Side-chain substitutions in an antibody Fv against a Nudix hydrolase domain-containing protein

Target, a Nudix hydrolase domain-containing protein from Pseudomonadota: MPAPALRPGCAALAVMVRGDRVLLVRRANPPDAGLWGFPGGRIEWGETAASAAARELAEETGIQGTPGAVLPVIEAMDRAADGTVRHHYLMVPVLCRWLAGEGAPADDALEVGWFTAGDLETVATQLSDCVAEVAGLAFQAAHAD

Starting Fv: VH: QVQLQESGPGLVKPSETLSLTCTVSGFSVKFQALHWVRQAPGKGLEWLGVIRPDRNTAYNTPFTSRLTISVDTSKNQFSLKLSSVTAADTAVYYCARLGRKIRSHWGQGTLVTVSS VL: EIVLTQSPDFQSVTPKEKVTITCRASQSVDSDLHWYQQKPDQSPKLLIKHASTLISGIPSRFSGSGSGTDFTLTINSLEAEDAATYYCQQAFDIPRTFGQGTKLEIK

A model of the two together, with the target as the first chain:
Amino acid sequence: MPAPALRPGCAALAVMVRGDRVLLVRRANPPDAGLWGFPGGRIEWGETAASAAARELAEETGIQGTPGAVLPVIEAMDRAADGTVRHHYLMVPVLCRWLAGEGAPADDALEVGWFTAGDLETVATQLSDCVAEVAGLAFQAAHAD
Amino acid sequence: QVQLQESGPGLVKPSETLSLTCTVSGFSVKFQALHWVRQAPGKGLEWLGVIRPDRNTAYNTPFTSRLTISVDTSKNQFSLKLSSVTAADTAVYYCARLGRKIRSHWGQGTLVTVSS
Amino acid sequence: EIVLTQSPDFQSVTPKEKVTITCRASQSVDSDLHWYQQKPDQSPKLLIKHASTLISGIPSRFSGSGSGTDFTLTINSLEAEDAATYYCQQAFDIPRTFGQGTKLEIK
């Protein structure tokens, strides 16, 4: 069989603001093992970004949230020293409004946590790329009401 | 504690509709991707389809014209209907939560026999 | 559709020996591959998730490795209770697919 053509992947992030805090999970697996990031994962064929965000949120944290507005898409690209692209994803951040659940790590997440803007500055070296930027946009969107 | 349990008739006549319900405890069906899988006697596992939080469904190609998966959030249940059954549809039917990153959870399975 | 091909289809094994079962995917599934054990008249039991993560409560003699297209389930010292059929399953995309199964018997 011929190898399929390479394409960027698509992922959804569940971005939940509750009060002055955003929800993050600490990754168990590569890439970013040990780092904090938004709940999320790959959008499956035939699935909306909103559905993927809600599904990944529930699977990774047990928290139920209603998906809403989409924040600016984030491009994640990782290259080897020889210029070879190792990972290439378009990530769709989806705001999720809290409905239920306080959060507990699922089997494949190490920790679940709620972070203020100040907390994010304190642990900046422990965050996956773009987490601080997305959190800032989320706080702005939550306060626009 | 997560539990899934299939229920429904064990015998269905050819050309009729096979109907099963999965009752779920330990999580809400509203926010999960929920799957049906079957296994004919002595054969391997065959994925049938999934229903997602937005009620979007995806069905395995051979079943697209005959399969309907639905959810009843008030009862925390999801269901399978397979129309126009034949003896080839005789199998043990499983409901399951098959996440990419989380451990899977399966029902005990229920045998459905298609026979006159 | 992503086809998973297991090898071997069947193996008869002496207790205490090492067993290796392979699963080859028709295209990359990253690390989104799971291993199940199924005994007669039982539902599949998850052993390994995400290629290599051992499920809590599964004996440490089980291990998984691989990524992309080539994956391996290893039983380092076979016990009589390990006689079963083993399936790999990819969770990378829809439709979900399973390998054809590998039946292990004890000599």
């Amino acid at each position: 069989m011929p190898a399929p053509a390479l394409r960027p992947g698509c992922a959804a992030l569940a971005v939940m603001v509750r009060g002055d805090r955003v929800l993050l999970v600490r990754r168990a697996n590569p890439p970013d093992a040990g780092l904090w990031g938004f709940p999320g994962g790959r959008i499956e064929w035939g699935e909306t970004a909103a559905s993927a965000a809600a599904r990944e949120l529930a699977e990774e944290t047990g928290i139920q949230g209603t998906p809403g507005a989409v924040l600016p898409v984030i491009e994640a690209m990782d290259r080897a020293a020889d210029g070879t692209v190792r990972h290439h994803y378009l990530m769709v951040p989806v705001l999720c409004r809290w409905l239920a659940g306080e959060g507990a790590p699922a089997d494949d997440a190490l920790e679940v946590g709620w972070f203020t803007a100040g907390d994010l500055e304190t642990v900046a070296t422990q965050l996956s790329d773009c987490v601080a930027e997305v959190a800032g946009l989320a706080f702005q969107a939550a306060h626009a009401d | 504690q997560v539990q899934l349990q299939e229920s429904g008739p064990g015998l269905v006549k050819p050309s009729e509709t096979l109907s099963l319900t999965c009752t779920v405890s330990g999580f809400s069906v509203k926010f999960q991707a929920l799957h049906w899988v079957r296994q004919a006697p002595g054969k391997g596992l065959e994925w049938l389809g999934v229903i997602r939080p937005d009620r979007n469904t995806a069905y395995n190609t051979p079943f697209t014209s005959r399969l309907t998966i639905s959810v009843d959030t008030s009862k925390n249940q999801f269901s399978l209907k397979l129309s126009s059954v034949t003896a080839a549809d005789t199998a043990v039917y499983y409901c399951a939560r098959l996440g990419r990153k989380i451990r899977s959870h399966w029902g005990q399975g229920t045998l459905v026999t298609v026979s006159s | 559709e992503i086809v998973l091909t297991q090898s071997p289809d069947f193996q008869s094994v002496t207790p205490k020996e090492k067993v290796t079962i392979t699963c080859r995917a028709s295209q990359s599934v990253d690390s989104d591959l799971h291993w199940y054990q199924q005994k007669p008249d039982q539902s599949p039991k998850l052993l390994i998730k995400h290629a290599s993560t051992l499920i809590s409560g599964i004996p440490s003699r089980f291990s998984g490795s691989g990524s992309g297209t080539d994956f391996t389930l290893t039983i380092n010292s076979l016990e009589a209770e390990d006689a079963a059929t083993y399936y790999c399953q990819q969770a990378f995309d829809i439709p979900r697919t399973f390998g054809q199964g590998t039946k292990l018997e004890i000599k």

The structures and binding outcomes described here were all computed, and none was measured. Antibody residues carry the prefix H: (heavy) or L: (light), and target residues have none. Numbering runs sequentially along each chain and follows no antibody scheme.

The site was largely acidic. In the starting model, CDR-H2 lay along the target loop from E44 to T48 and the helix bearing S51 and R55, while H:F31 of CDR-H1 rested against Q64 and L99. The basic CDR-H3 faced E56, E59 and E60 on the helix and D107 and D108 in another loop. The light chain reached R42, E44 and D107. Each candidate was made from the best design so far, called the parent, and compared with it. Substitutions were carried forward only when a candidate became the new parent.

1. L:D32->Y + L:R96->K was predicted to diminish binding. In the parent, L:D32 of CDR-L1 formed a salt bridge with R42, and L:R96 of CDR-L3 formed one with E44. The candidate could not be placed reliably, so its contacts were unknown. Tyrosine removed a charge, and lysine kept one with less reach than arginine; either may have upset a pairing.

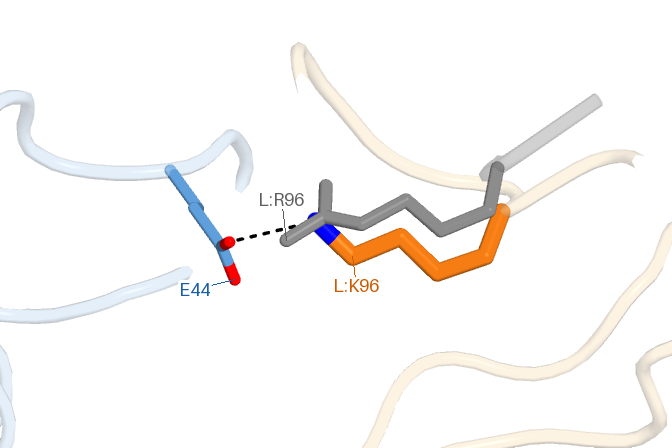
L:R96->K beside target E44, with the old side chain in gray, the new one in orange and the target residue in blue. Only one of the repeated predictions is pictured each time, with dashes for its possible hydrogen bonds; the description keeps to bonds found in a majority of the models.

2. H:D54->P + H:N56->P + L:R96->E was expected to give a weaker binder. In CDR-H2, H:D54 had hydrogen-bonded to T48 and S51, and H:N56 to the backbone of G46. No dependable complex emerged. Proline side chains cannot make such bonds, and glutamate at L:96 would face the like charge of E44, so all three substitutions were plausible causes.

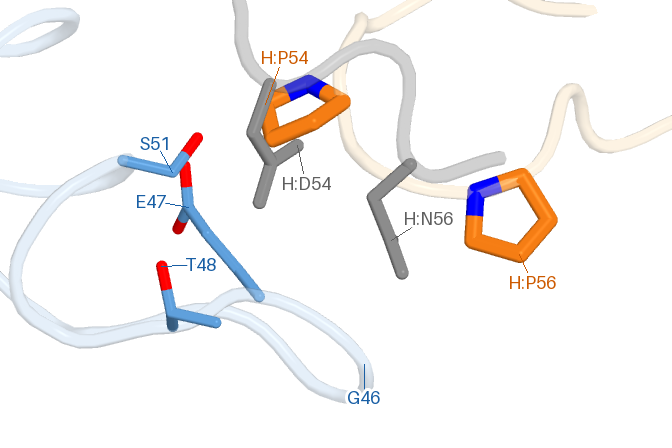
H:D54->P and H:N56->P with target G46, E47, T48 and S51.

3. With H:P53->E + H:N56->K, computed binding went down. H:P53 had rested against R55 on the helix, while H:N56 bonded to the backbone of G46. The new binding geometry was uncertain. Losing the proline may have loosened CDR-H2, or the long lysine may have fitted poorly where a short amide had been.

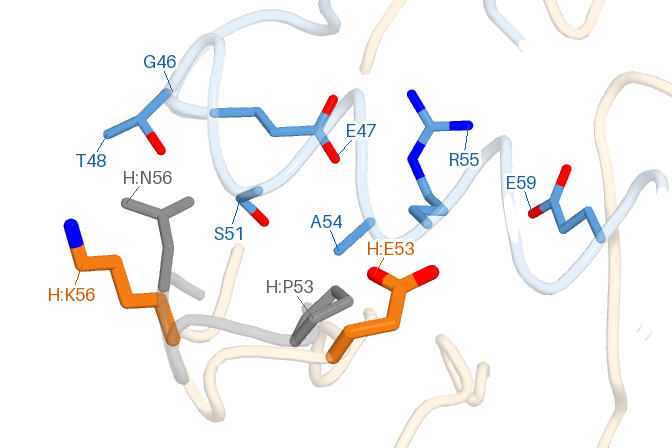
H:P53->E and H:N56->K near target G46, T48, S51 and R55.

4. H:P53->M + H:G99->N was predicted to diminish binding. It replaced the ring lying against R55 with a flexible chain, and added a polar side chain where CDR-H3 had only brushed E59. The model settled on no trustworthy arrangement, and the effects of the two substitutions could not be separated.

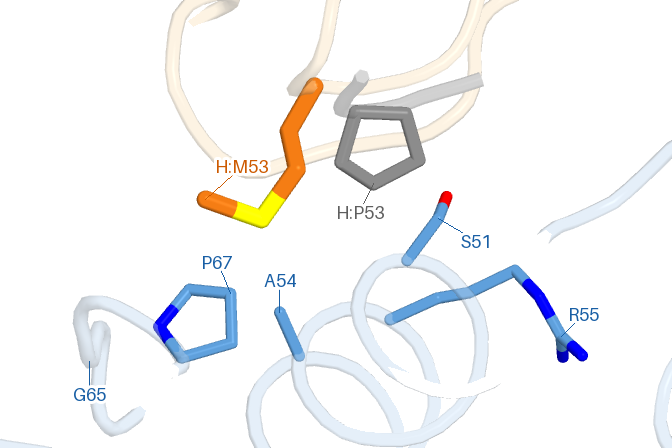
H:P53->M among target S51, A54, R55, G65 and P67.

5. H:G99->P was predicted to boost binding, and this candidate became the parent. Where glycine had scarcely reached E59, the proline ring lay against it. Proline also restricts the backbone, so it may have steadied CDR-H3 while adding contact surface. These benefits apparently outweighed the loss of the salt bridge between H:R103 and D107.

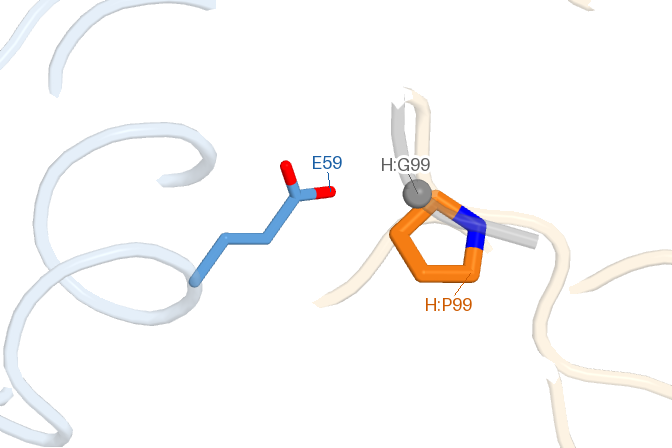
H:G99->P next to target E59.

6. H:A33->G + H:K101->A + L:K49->G sent computed binding sharply down. In the parent, H:A33 touched R55, H:K101 formed a salt bridge with E60, and the framework residue L:K49 formed one with D107. The candidate had no well-defined position on the target. Although H:K101 had sat near the like charge of R27, stripping lysines from this acidic patch probably cost more than it relieved. The lost methyl group at H:33 may also have mattered.

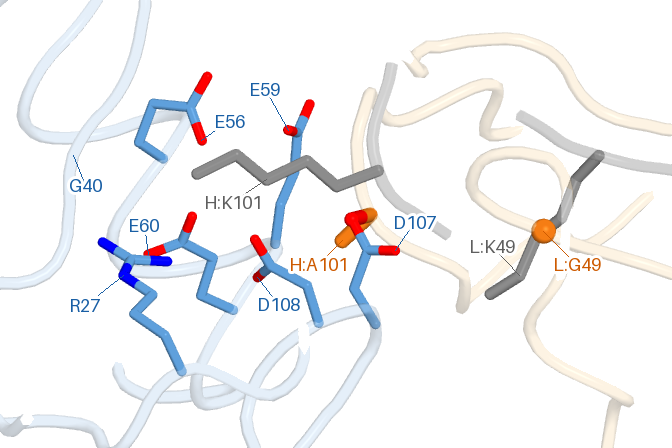
H:K101->A and L:K49->G with target R27, E56, E60, D107 and D108.

7. L:I94->Y was expected to make a much weaker binder. The isoleucine, in CDR-L3, had made only glancing contact with E44, and no reliable structure showed where the tyrosine went. So small a lost contact did not explain the result; the larger ring may have been hard to accommodate among this parent's side chains.

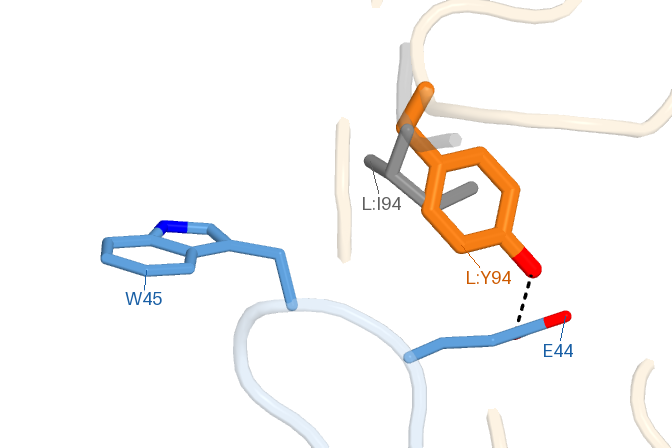
L:I94->Y beside target E44 and W45.

8. H:P99->R left computed binding about the same, and the proline was retained. Arginine still lay against E59, and it added a hydrogen bond to that residue's backbone and a salt bridge with D108. H:I102 also came to rest on D108. However, H:D54 lost a hydrogen bond to T48, and H:K101 lost its close packing with E60. Gains and losses appeared to cancel.

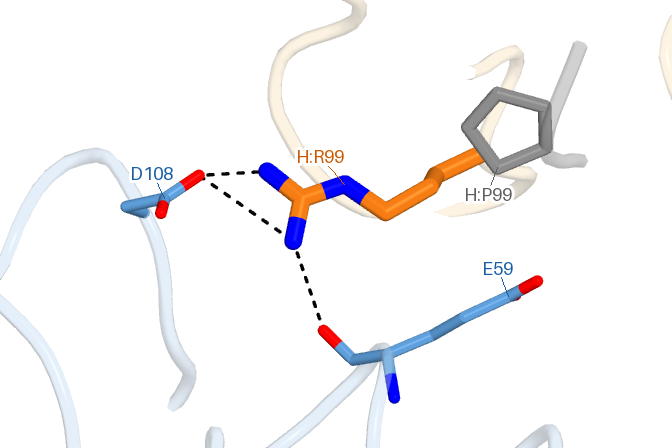
H:P99->R with target E59 and D108.

9. H:R52->Y + L:I94->Y was predicted to boost binding greatly, and both substitutions passed into the new parent. H:R52 had bonded to the backbone of W45 and leaned on E47. Tyrosine kept that bond and spread its ring along E44, W45, G46 and E47, while L:Y94 hydrogen-bonded to E44 and lay against W45. Elsewhere, H:K30 gained packing with L99, H:P53 with S51 and H:R100 with R42, whereas H:K101 lost it with E60 and L:F92 with R42. This design differed from candidate 7 only at H:52, so H:Y52 made the difference when L:Y94 was present, perhaps by letting both rings settle on the same loop.

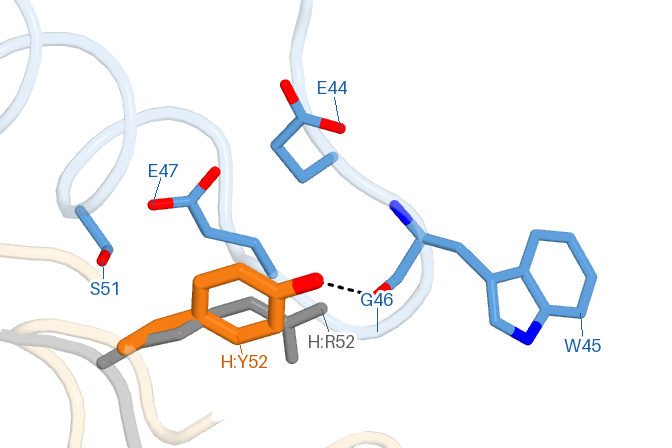
H:R52->Y with target E44, W45, G46, E47 and S51.

10. After H:Y52->L, computed binding went far down. Leucine reached only E47, giving up the rest of the loop and the bond to the W45 backbone. H:K30 and H:F31 lost their packing with L99, as did H:P53 with S51, and new contacts by H:N56, L:F92 and L:Y94 did not compensate. Hydrophobicity alone seemed insufficient here, since leucine lacks both the flat face and the hydroxyl of tyrosine.

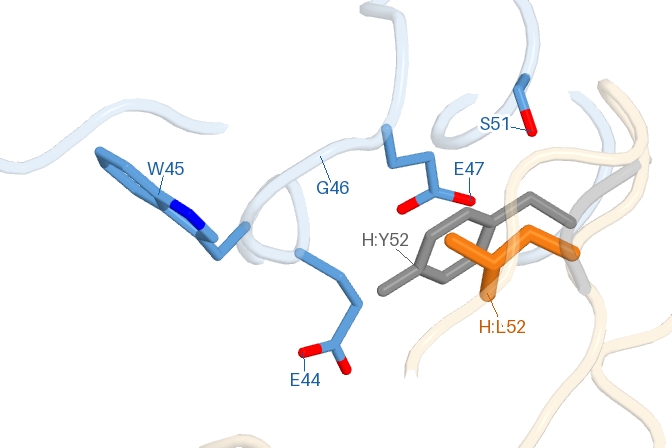
H:Y52->L with target E44, W45, G46, E47 and S51.

11. The candidate carrying H:F31->H + H:N56->T + L:F92->N was expected to be a far weaker binder. H:F31 had nestled among A54, Q64, G65 and L99, but histidine kept only A54 and Q64. H:T56 gained a hydrogen bond to the G46 backbone and L:N92 one to R42, while H:Y52 stopped packing against W45 and H:D54 lost its bond to the T48 backbone. A smaller, more polar ring probably covered the partly hydrophobic patch less well, although that substitution was not tested alone.

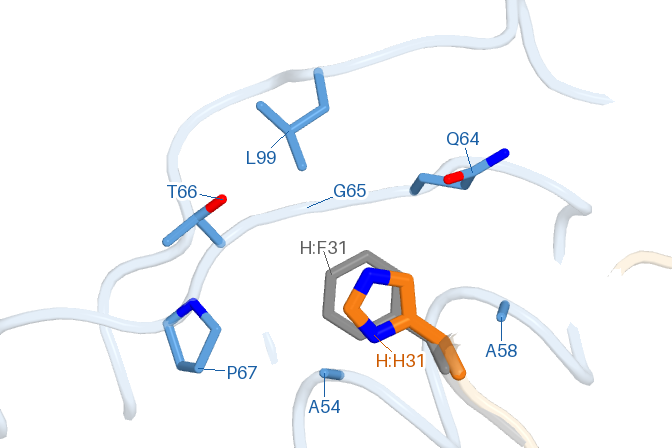
H:F31->H among target A54, Q64, G65 and L99.

12. H:F31->H + H:I102->N + H:R103->N was predicted to diminish binding severely. Histidine now held only Q64. H:N102 exchanged the isoleucine's packing against E59, A106 and D107 for hydrogen bonds to the backbones of E59 and D107. H:R103, which in this parent again formed a salt bridge with D107, gave way to an asparagine with no lasting contact. The new polar bonds seemed a poor exchange for nonpolar surface and a charge pair.

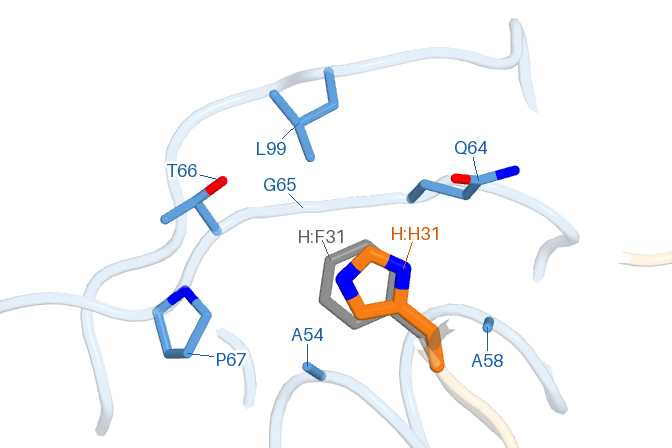
H:F31->H with target A54, A58, Q64, P67 and L99.

13. Computed binding went down steeply with H:Q32->R + H:D54->E + L:A91->W. H:R32 gained a salt bridge with E59 and contact with A58, while L:W91 merely grazed R42 and E44. H:D54 had been hydrogen-bonded to T48 and S51, but glutamate kept none of those bonds despite its identical charge. Its extra methylene may have spoiled a close fit, though the two bulky substitutions could also have shifted the interface.

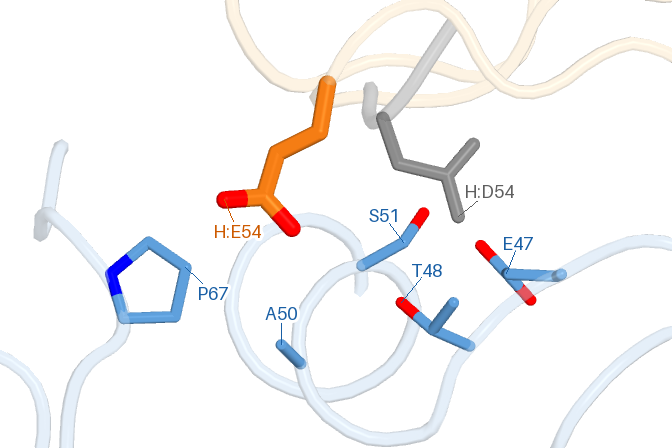
H:D54->E near target T48, A50, S51 and P67.

14. H:P53->Y + H:A58->R was expected to yield a much weaker binder. H:Y53 bonded to S51 through its backbone and reached P67, but gave up the proline's contact with R55. H:R58 lay against W45, which alanine had hardly reached, and bonded to its backbone. Meanwhile H:Y52 lost its packing with W45, and H:D54 its backbone bond to S51. The larger side chains may have made their contacts at the expense of their CDR-H2 neighbors.

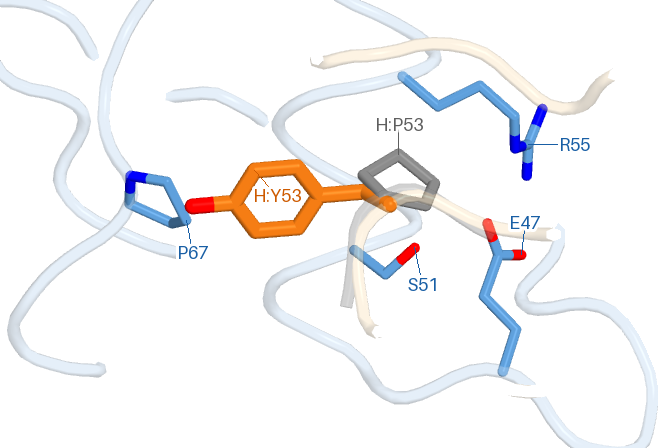
H:P53->Y with target E47, S51, R55 and P67.

15. With L:A91->L + L:F92->D + L:Y94->F, computed binding went up, and all three CDR-L3 substitutions entered the parent. L:L91 remained at the fringe of R42, and L:D92 kept the bond from its own backbone to R42. L:F94 stayed against W45 but lost the hydrogen bond to E44. These contacts did not explain the gain. A negative charge near R42 may have helped, although L:D92 formed no salt bridge.

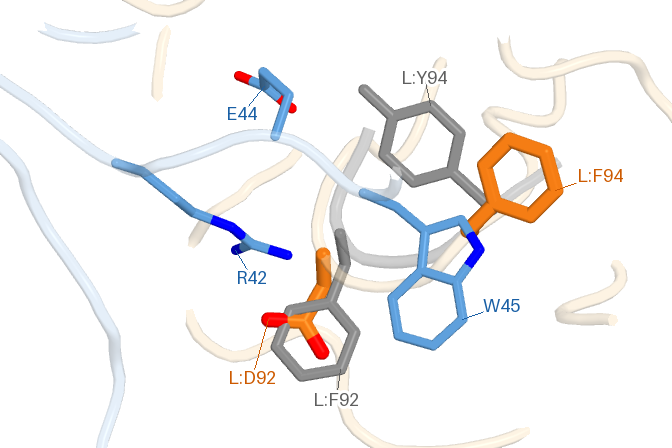
L:Y94->F and L:F92->D beside target R42, E44 and W45.

16. H:I102->T + L:I55->L + L:F94->Y left predicted binding essentially unchanged, and the parent stayed. The smaller threonine only skimmed E59, A106, D107 and D108, where isoleucine had fitted closely. L:L55 in CDR-L2 came just within reach of D107, and L:Y94 restored the hydrogen bond to E44 while staying against W45. Either the effects offset one another or each was small.

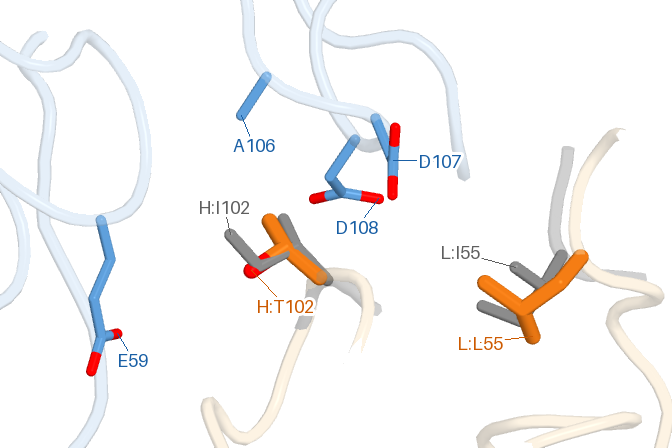
H:I102->T and L:I55->L with target E59, A106, D107 and D108.

The best design overall was candidate 15, which differed from the start by H:R52->Y + H:G99->P + L:A91->L + L:F92->D + L:I94->F. It was expected to be a far stronger binder than the starting Fv, and its interface was modeled with confidence.

Final Fv: VH: QVQLQESGPGLVKPSETLSLTCTVSGFSVKFQALHWVRQAPGKGLEWLGVIYPDRNTAYNTPFTSRLTISVDTSKNQFSLKLSSVTAADTAVYYCARLPRKIRSHWGQGTLVTVSS VL: EIVLTQSPDFQSVTPKEKVTITCRASQSVDSDLHWYQQKPDQSPKLLIKHASTLISGIPSRFSGSGSGTDFTLTINSLEAEDAATYYCQQLDDFPRTFGQGTKLEIK

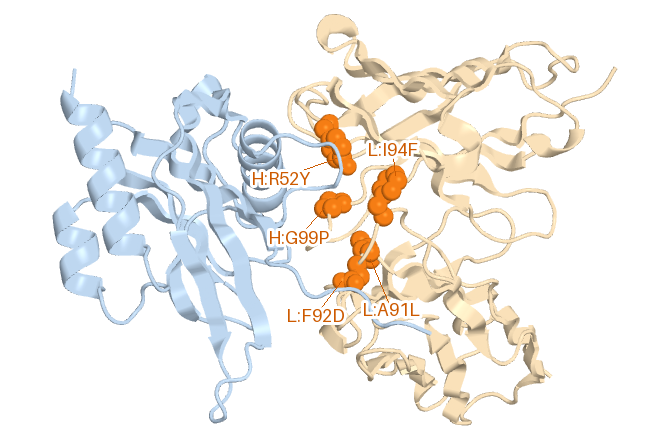
The whole final complex, with the target in pale blue, the Fv in pale orange and the side chains that differ from the start as orange spheres.

Against this target, the predictions favored aromatic rings on the loop from E44 to E47: tyrosine at H:52 and, in its company, phenylalanine or tyrosine at L:94 against W45. The leading designs also kept H:F31 against the patch around A54 and L99, a compact H:P53 on the helix, and a short H:D54 bonded to T48 and S51, although these positions were changed only in combinations.

Charges in the best model largely complemented the site. H:R100 paired with E44, H:K101 with E56, E60 and D108, H:R103 with D107, and L:K49 with D108, while the acidic L:D32 met R42. Proline was preferred to glycine at H:99, where arginine did about as well as proline. H:I102 supplied nonpolar contact, though threonine was tolerated in one combination.

The predictions disfavored leucine at H:52, and tyrosine at L:94 while H:52 remained arginine. They also went against combinations that removed the lysines facing the acidic patch, put histidine at H:31, or enlarged H:53 or H:54. Added hydrogen bonds and salt bridges did not reliably raise computed binding when established contacts were lost along the way.